Substitutions in a minibinder against Alcaligenes FlhE

The binder covers a patch of strands and adjoining loops on FlhE, a flagellar protein from Alcaligenes. It is a 68-residue minibinder that meets this surface with three helices and a loop.

Target sequence: MGHRASLAWDGEQLSQAITTSSPRTQQRFMPPESIRSQARALGKVEVSYDHNGRAILKSRLCLQGGACVDMNGSVLSTRAFAGQDARHGFVLEHDVWSWAGSTEAVRVRASIRVNYQR

Starting binder sequence: SDIYKKAFEDTFKKQGMSEENAKEYLDAIIKKIKGAKDKDKAKKDFVKPFTEHMSEENLKGFAKNNIQ

All structures and effects on binding are computed estimates that have not been tested by experiment. Each design is compared with the working design, the best so far, which at first is the starting binder. Substitutions are always in the binder.

1. Q: Gln15 lies at the edge of contact, Tyr25 rests on target Arg54, Ala55, Ile56 and Ala100 and hydrogen-bonds to Ser98, and Pro49 meets target Trp97. What follows from Gln15 to Ile, Tyr25 to Leu and Pro49 to Leu? A: The modelled interface deteriorates sharply, and no reliable pose emerges. Losing the tyrosine's ring and hydroxyl may contribute, but the substitutions cannot be judged separately.

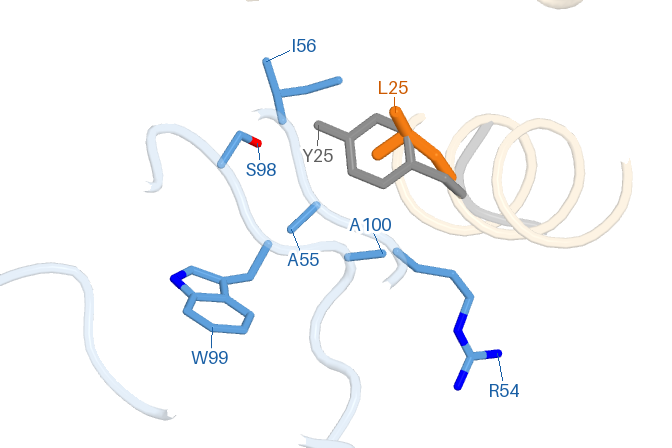
Tyr25 to Leu is laid onto the earlier pose, with the old side chain gray, the new one orange and target residues, including Arg54, Ile56 and Ser98, blue. These views use one predicted model apiece and draw its polar contacts as dashes; the text goes by what most predictions agree on, which may be fewer bonds.

2. Q: Glu24, in the second helix, forms a salt bridge with target Arg54. What does Glu24 to Leu do? A: The modelled interface holds about level, and Glu24 stays. Leucine lies against Arg54, so nonpolar contact may make up for the lost charge pair.

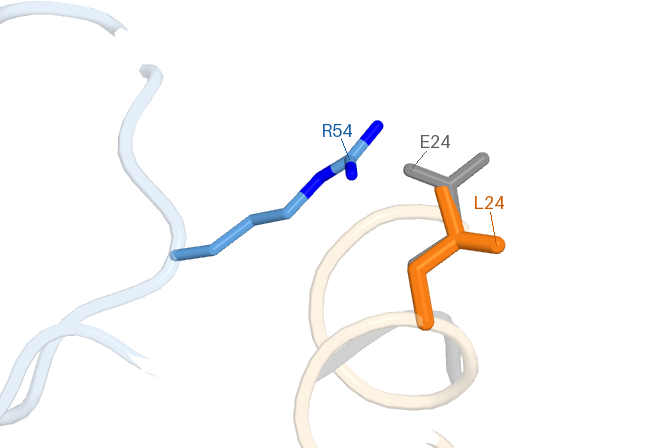
Glu24 to Leu is shown beside target Arg54.

3. Q: Phe12, in the first helix, sits against target Ile56. How does Phe12 to Leu fare? A: The modelled interface improves, and Leu12 enters the working design. Leucine only grazes Ile56, but binder Ala28 and Ile29 now reach target Ala100, and Tyr25 bonds to the backbone of target Ser98. Binder Met17 and Asn21 lose some packing. The smaller side chain may let the second helix settle differently.

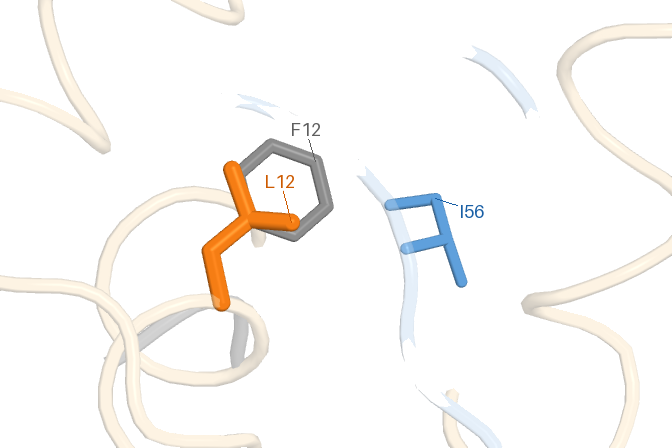
Phe12 to Leu appears with target Ile56.

4. Q: Ser18, in the loop after the first helix, just brushes target His51. What comes of Ser18 to His? A: This improves the modelled interface and is carried forward. Histidine lies against target Asp50, His51 and Asn52, hydrogen-bonding to Asp50 and the His51 backbone. Its polar ring probably spans a gap that serine is too short to cross.

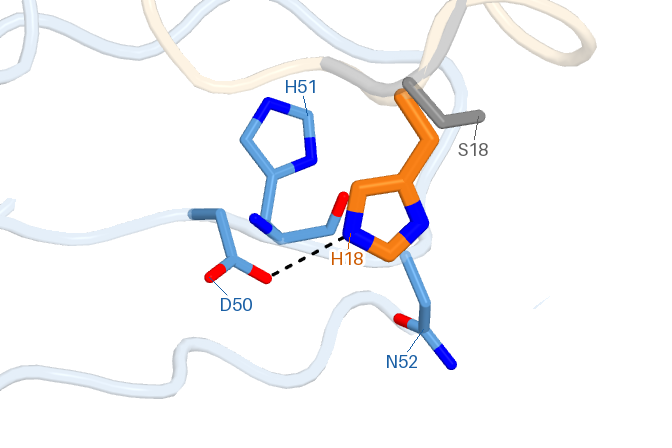
Ser18 to His is drawn with target Asp50, His51 and Asn52.

5. Q: Gly16, in the same loop, shares a backbone hydrogen bond with target His51. What happens with Gly16 to His? A: The modelled interface deteriorates badly, leaving no trustworthy pose to inspect. The backbone pairing may leave no room for a side chain, or may require a bend that glycine adopts most easily.

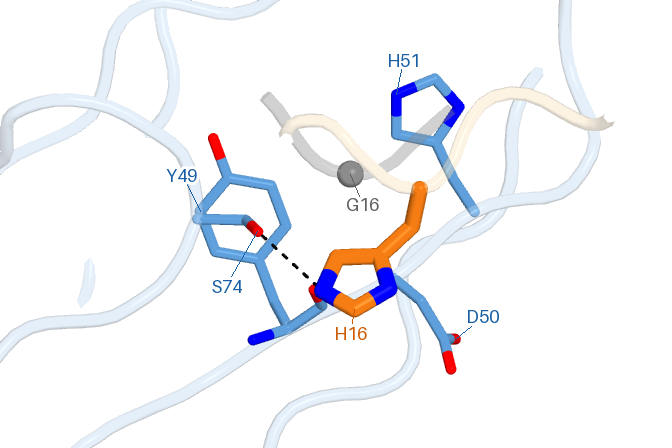
Gly16 to His is shown among target Tyr49, Asp50, His51 and Ser74.

6. Q: His18 bonds to target Asp50 and His51, Tyr25 contacts target Arg54, Ile56, Ser98 and Ala100, and third-helix Glu52 pairs with target Lys58. What is the effect of His18 to Lys, Tyr25 to Val and Glu52 to Tyr? A: Together they make the modelled interface deteriorate, and none is kept. Lys18 only skims target His51 and Asn52, Val25 retains just Arg54, and Tyr52 trades the salt bridge for faint contact with target Met71 and Asn72. The second helix also loses its hold on Ala100. Any of these losses could contribute.

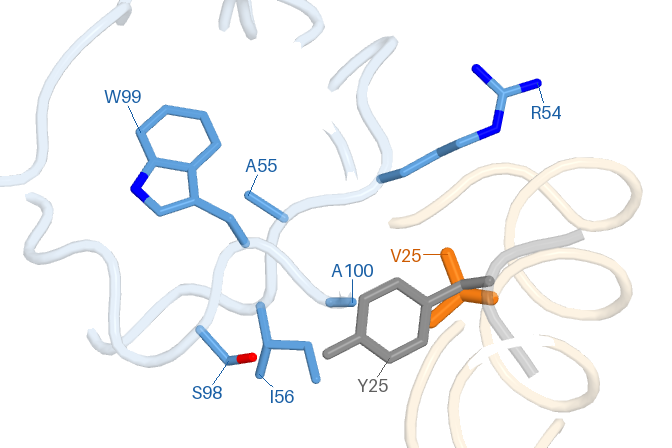
Tyr25 to Val appears with target residues including Arg54, Ile56, Ser98 and Ala100.

7. Q: Asn21, in the second helix, hydrogen-bonds to target Arg54 and the backbone of target Asn52. How does Asn21 to Met compare? A: The modelled interface deteriorates greatly. Methionine still lies along target Asn52, Gly53 and Arg54, but cannot reproduce the amide's hydrogen bonds. This target loop seems to need a polar partner.

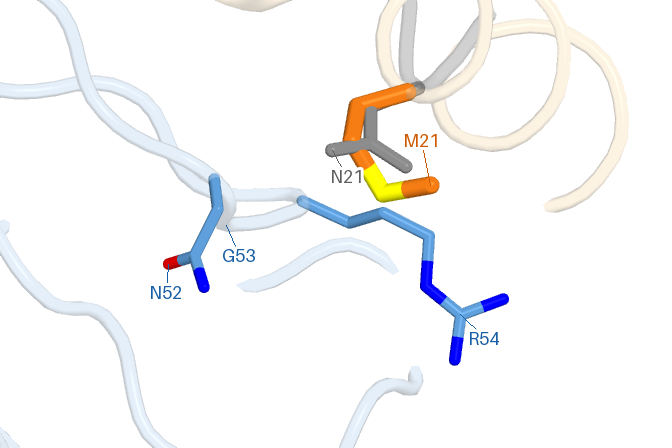
Asn21 to Met is seen beside target Asn52, Gly53 and Arg54.

8. Q: First-helix Gln15 lightly touches the target around Asn72 and Gly73, while in the third helix Pro49 meets target Trp97 and His53 bonds to Asn72. What do Gln15 to Phe, Pro49 to Arg and His53 to Phe bring? A: The modelled interface improves, and all three join the working design. Phe15 rests on Asn72 and Gly73, Arg49 keeps contact with Trp97, and Phe53 settles against target Ile56, Lys58 and Trp97. Binder Phe50 now reaches Trp97 too. Added aromatic packing is a plausible reason, though this design isolates no single substitution.

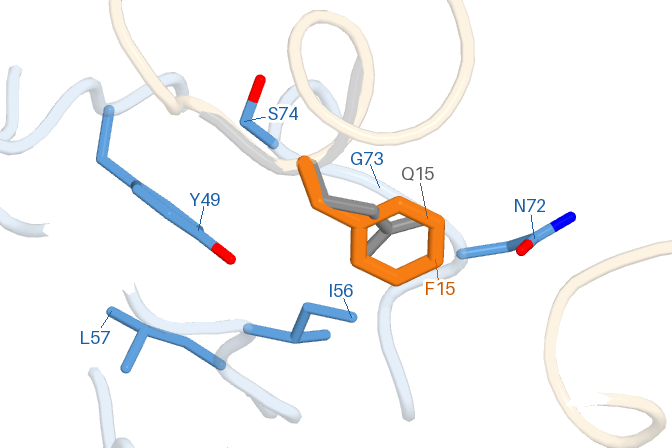
Gln15 to Phe is drawn with target residues including Tyr49, Leu57, Asn72 and Gly73.

9. Q: Gly16 pairs its backbone with that of target His51. What results from Gly16 to Ala? A: The modelled interface deteriorates severely, and the binder cannot be placed with confidence. Since even a methyl group is poorly tolerated, as histidine's ring is, the position probably depends on glycine's minimal size or backbone freedom.

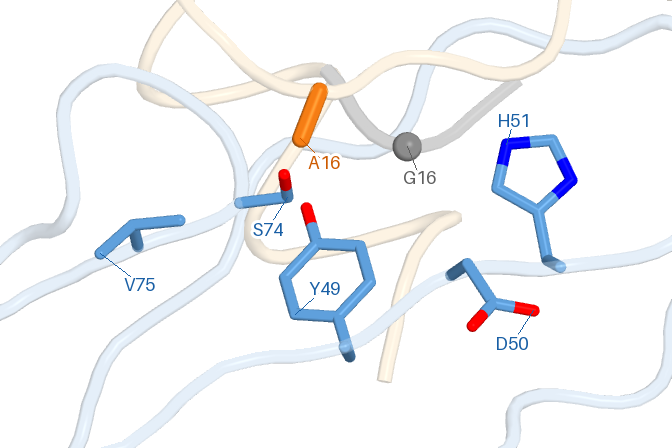
Gly16 to Ala is laid onto the earlier pose near target Tyr49, Asp50, His51 and Ser74.

10. Q: Glu24 lies against target Arg54 and pairs with its charge. What about Glu24 to Asp? A: The modelled interface is essentially unchanged, so Glu24 remains. Aspartate preserves both the packing and the salt bridge. With leucine also tolerated, this position appears undemanding.

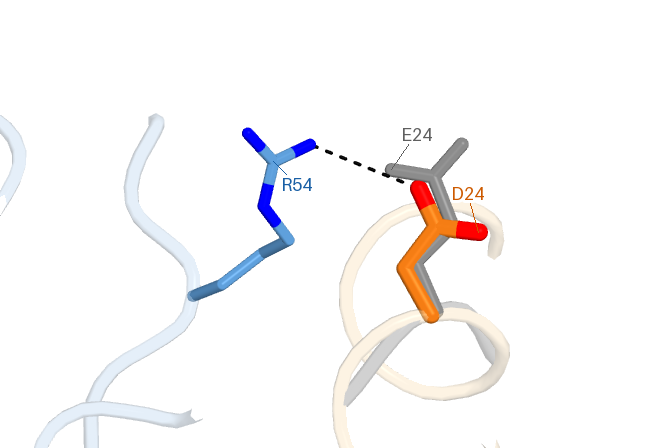
Glu24 to Asp is shown with target Arg54.

11. Q: Phe53 sits against target Ile56, Lys58 and Trp97. Where does Phe53 to Ser lead? A: The modelled interface deteriorates steeply. Serine scarcely reaches Trp97, and binder Arg49 and Phe50 lose their packing there as well. The phenyl ring likely covers nonpolar surface while holding its helix neighbours against the target.

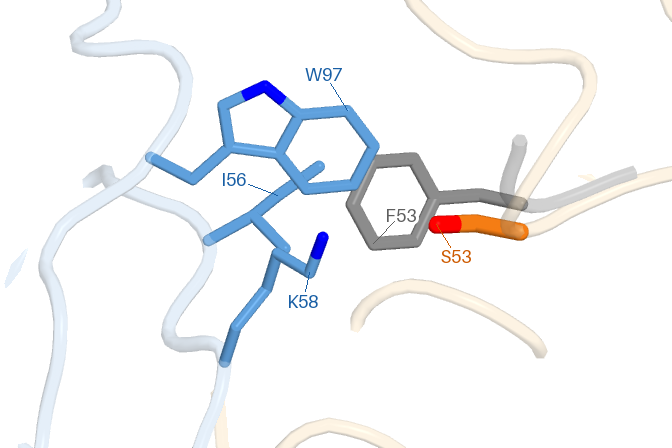
Phe53 to Ser appears among target Ile56, Lys58 and Trp97.

12. Q: Lys14, in the first helix, touches target Asn72 and Gly73 and bonds through its backbone to target Ser74. What does Lys14 to Asn change? A: The modelled interface stays much the same, and Lys14 is retained. Asparagine gives up the packing but keeps the bonds to Ser74, suggesting that the backbone matters more here than the side chain.

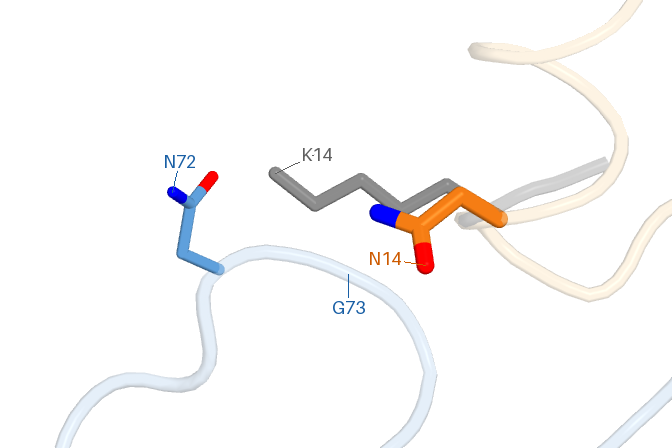
Lys14 to Asn is seen with target Asn72 and Gly73.

13. Q: Tyr25, in the second helix, covers target Arg54, Ala55, Ile56 and Ala100 and bonds to Ser98. How does Tyr25 to Lys turn out? A: The modelled interface deteriorates. Lysine touches Ile56 and bonds to Ser98 and the Arg54 backbone, but covers less surface, and binder Met17, Glu24 and Arg49 lose some packing. Hydrogen bonds apparently cannot replace the broad ring.

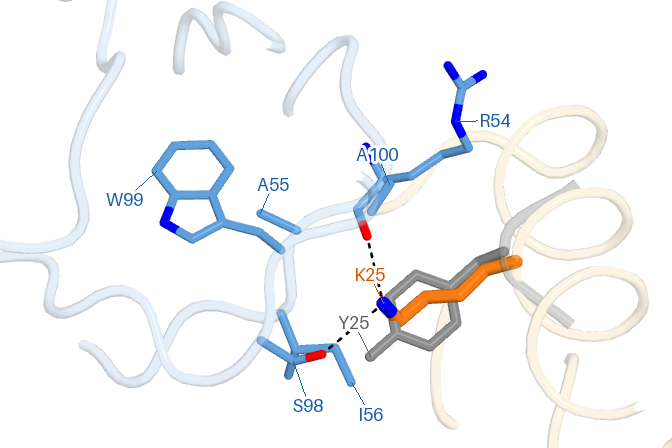
Tyr25 to Lys is drawn with target residues including Arg54, Ile56, Ser98 and Ala100.

14. Q: Met17, in the loop, nestles against target His51, Arg54 and Ala55. What follows from Met17 to Val? A: With valine the modelled interface deteriorates. Only glancing contacts with target His51, Gly53 and Ala55 remain, probably because the short, branched side chain lacks methionine's reach.

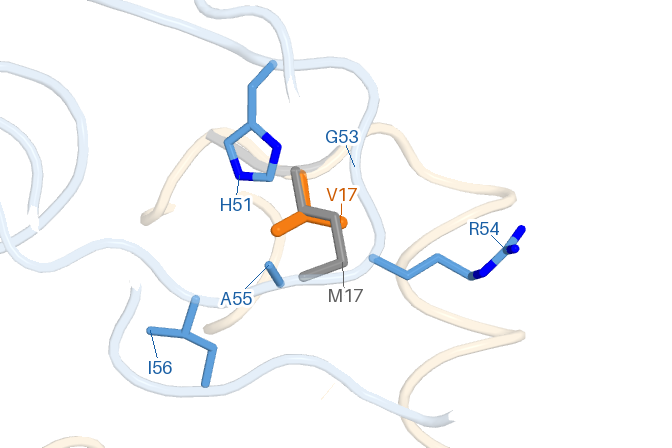
Met17 to Val is shown near target His51, Gly53, Arg54 and Ala55.

15. Q: Ala28, in the second helix, touches target Ala100. What is the effect of Ala28 to Val? A: Little changes in the modelled interface, and Ala28 stays. Valine keeps that contact and binder Lys32 gains a bond to the Ala100 backbone. There seems to be room for more bulk, but no clear reward.

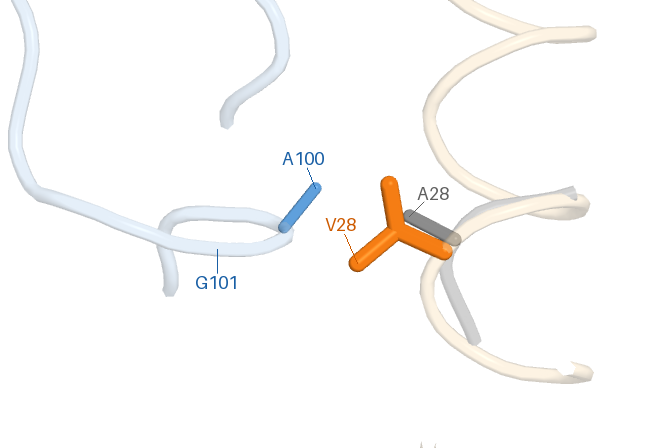
Ala28 to Val appears beside target Ala100 and Gly101.

16. Q: Glu52, in the third helix, forms a salt bridge with target Lys58 and a hydrogen bond with target Trp97. What comes of Glu52 to Pro? A: The modelled interface is about as good as before, and Glu52 is kept. Proline loses both interactions and rests on Trp97. Binder Asn21, Tyr25 and Arg49 gain hydrogen bonds while Tyr25 and Phe50 lose some packing, so the changes may cancel.

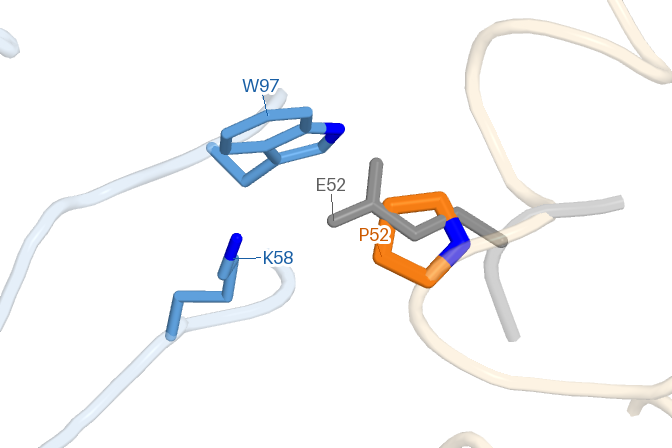
Glu52 to Pro is drawn with target Lys58 and Trp97.

The best of the series is design 8, which carries Phe12 to Leu, Gln15 to Phe, Ser18 to His, Pro49 to Arg and His53 to Phe. Its interface is confidently modelled and greatly improved over the start.

Final binder sequence: SDIYKKAFEDTLKKFGMHEENAKEYLDAIIKKIKGAKDKDKAKKDFVKRFTEFMSEENLKGFAKNNIQ

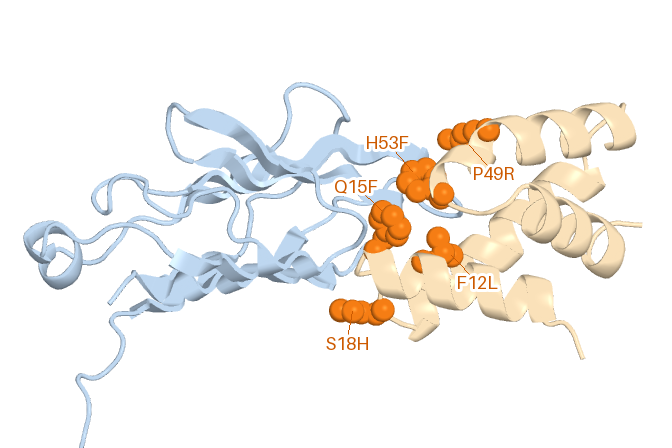
The whole final complex shows the target in pale blue and the binder in pale orange, with side chains that differ from the start as orange spheres.

Against FlhE, the predictions favor a binder loop fitted closely to target Asp50 through Ala55: glycine at 16 for backbone pairing, a long methionine at 17 and a hydrogen-bonding histidine at 18, supported by the amide of Asn21. They also favor aromatic rings around target Ile56, with binder Tyr25 extending toward target Ser98 and Ala100, and binder Phe53 meeting target Lys58 and Trp97. Leucine is preferred to phenylalanine at 12, while Phe15 and Arg49 are supported only as part of a group. Binder positions 14, 24, 28 and 52 accept the single substitutions tried without clear gain. The predictions argue against adding a side chain at 16, making 21 nonpolar, shortening 17, or removing the ring at 25 or 53.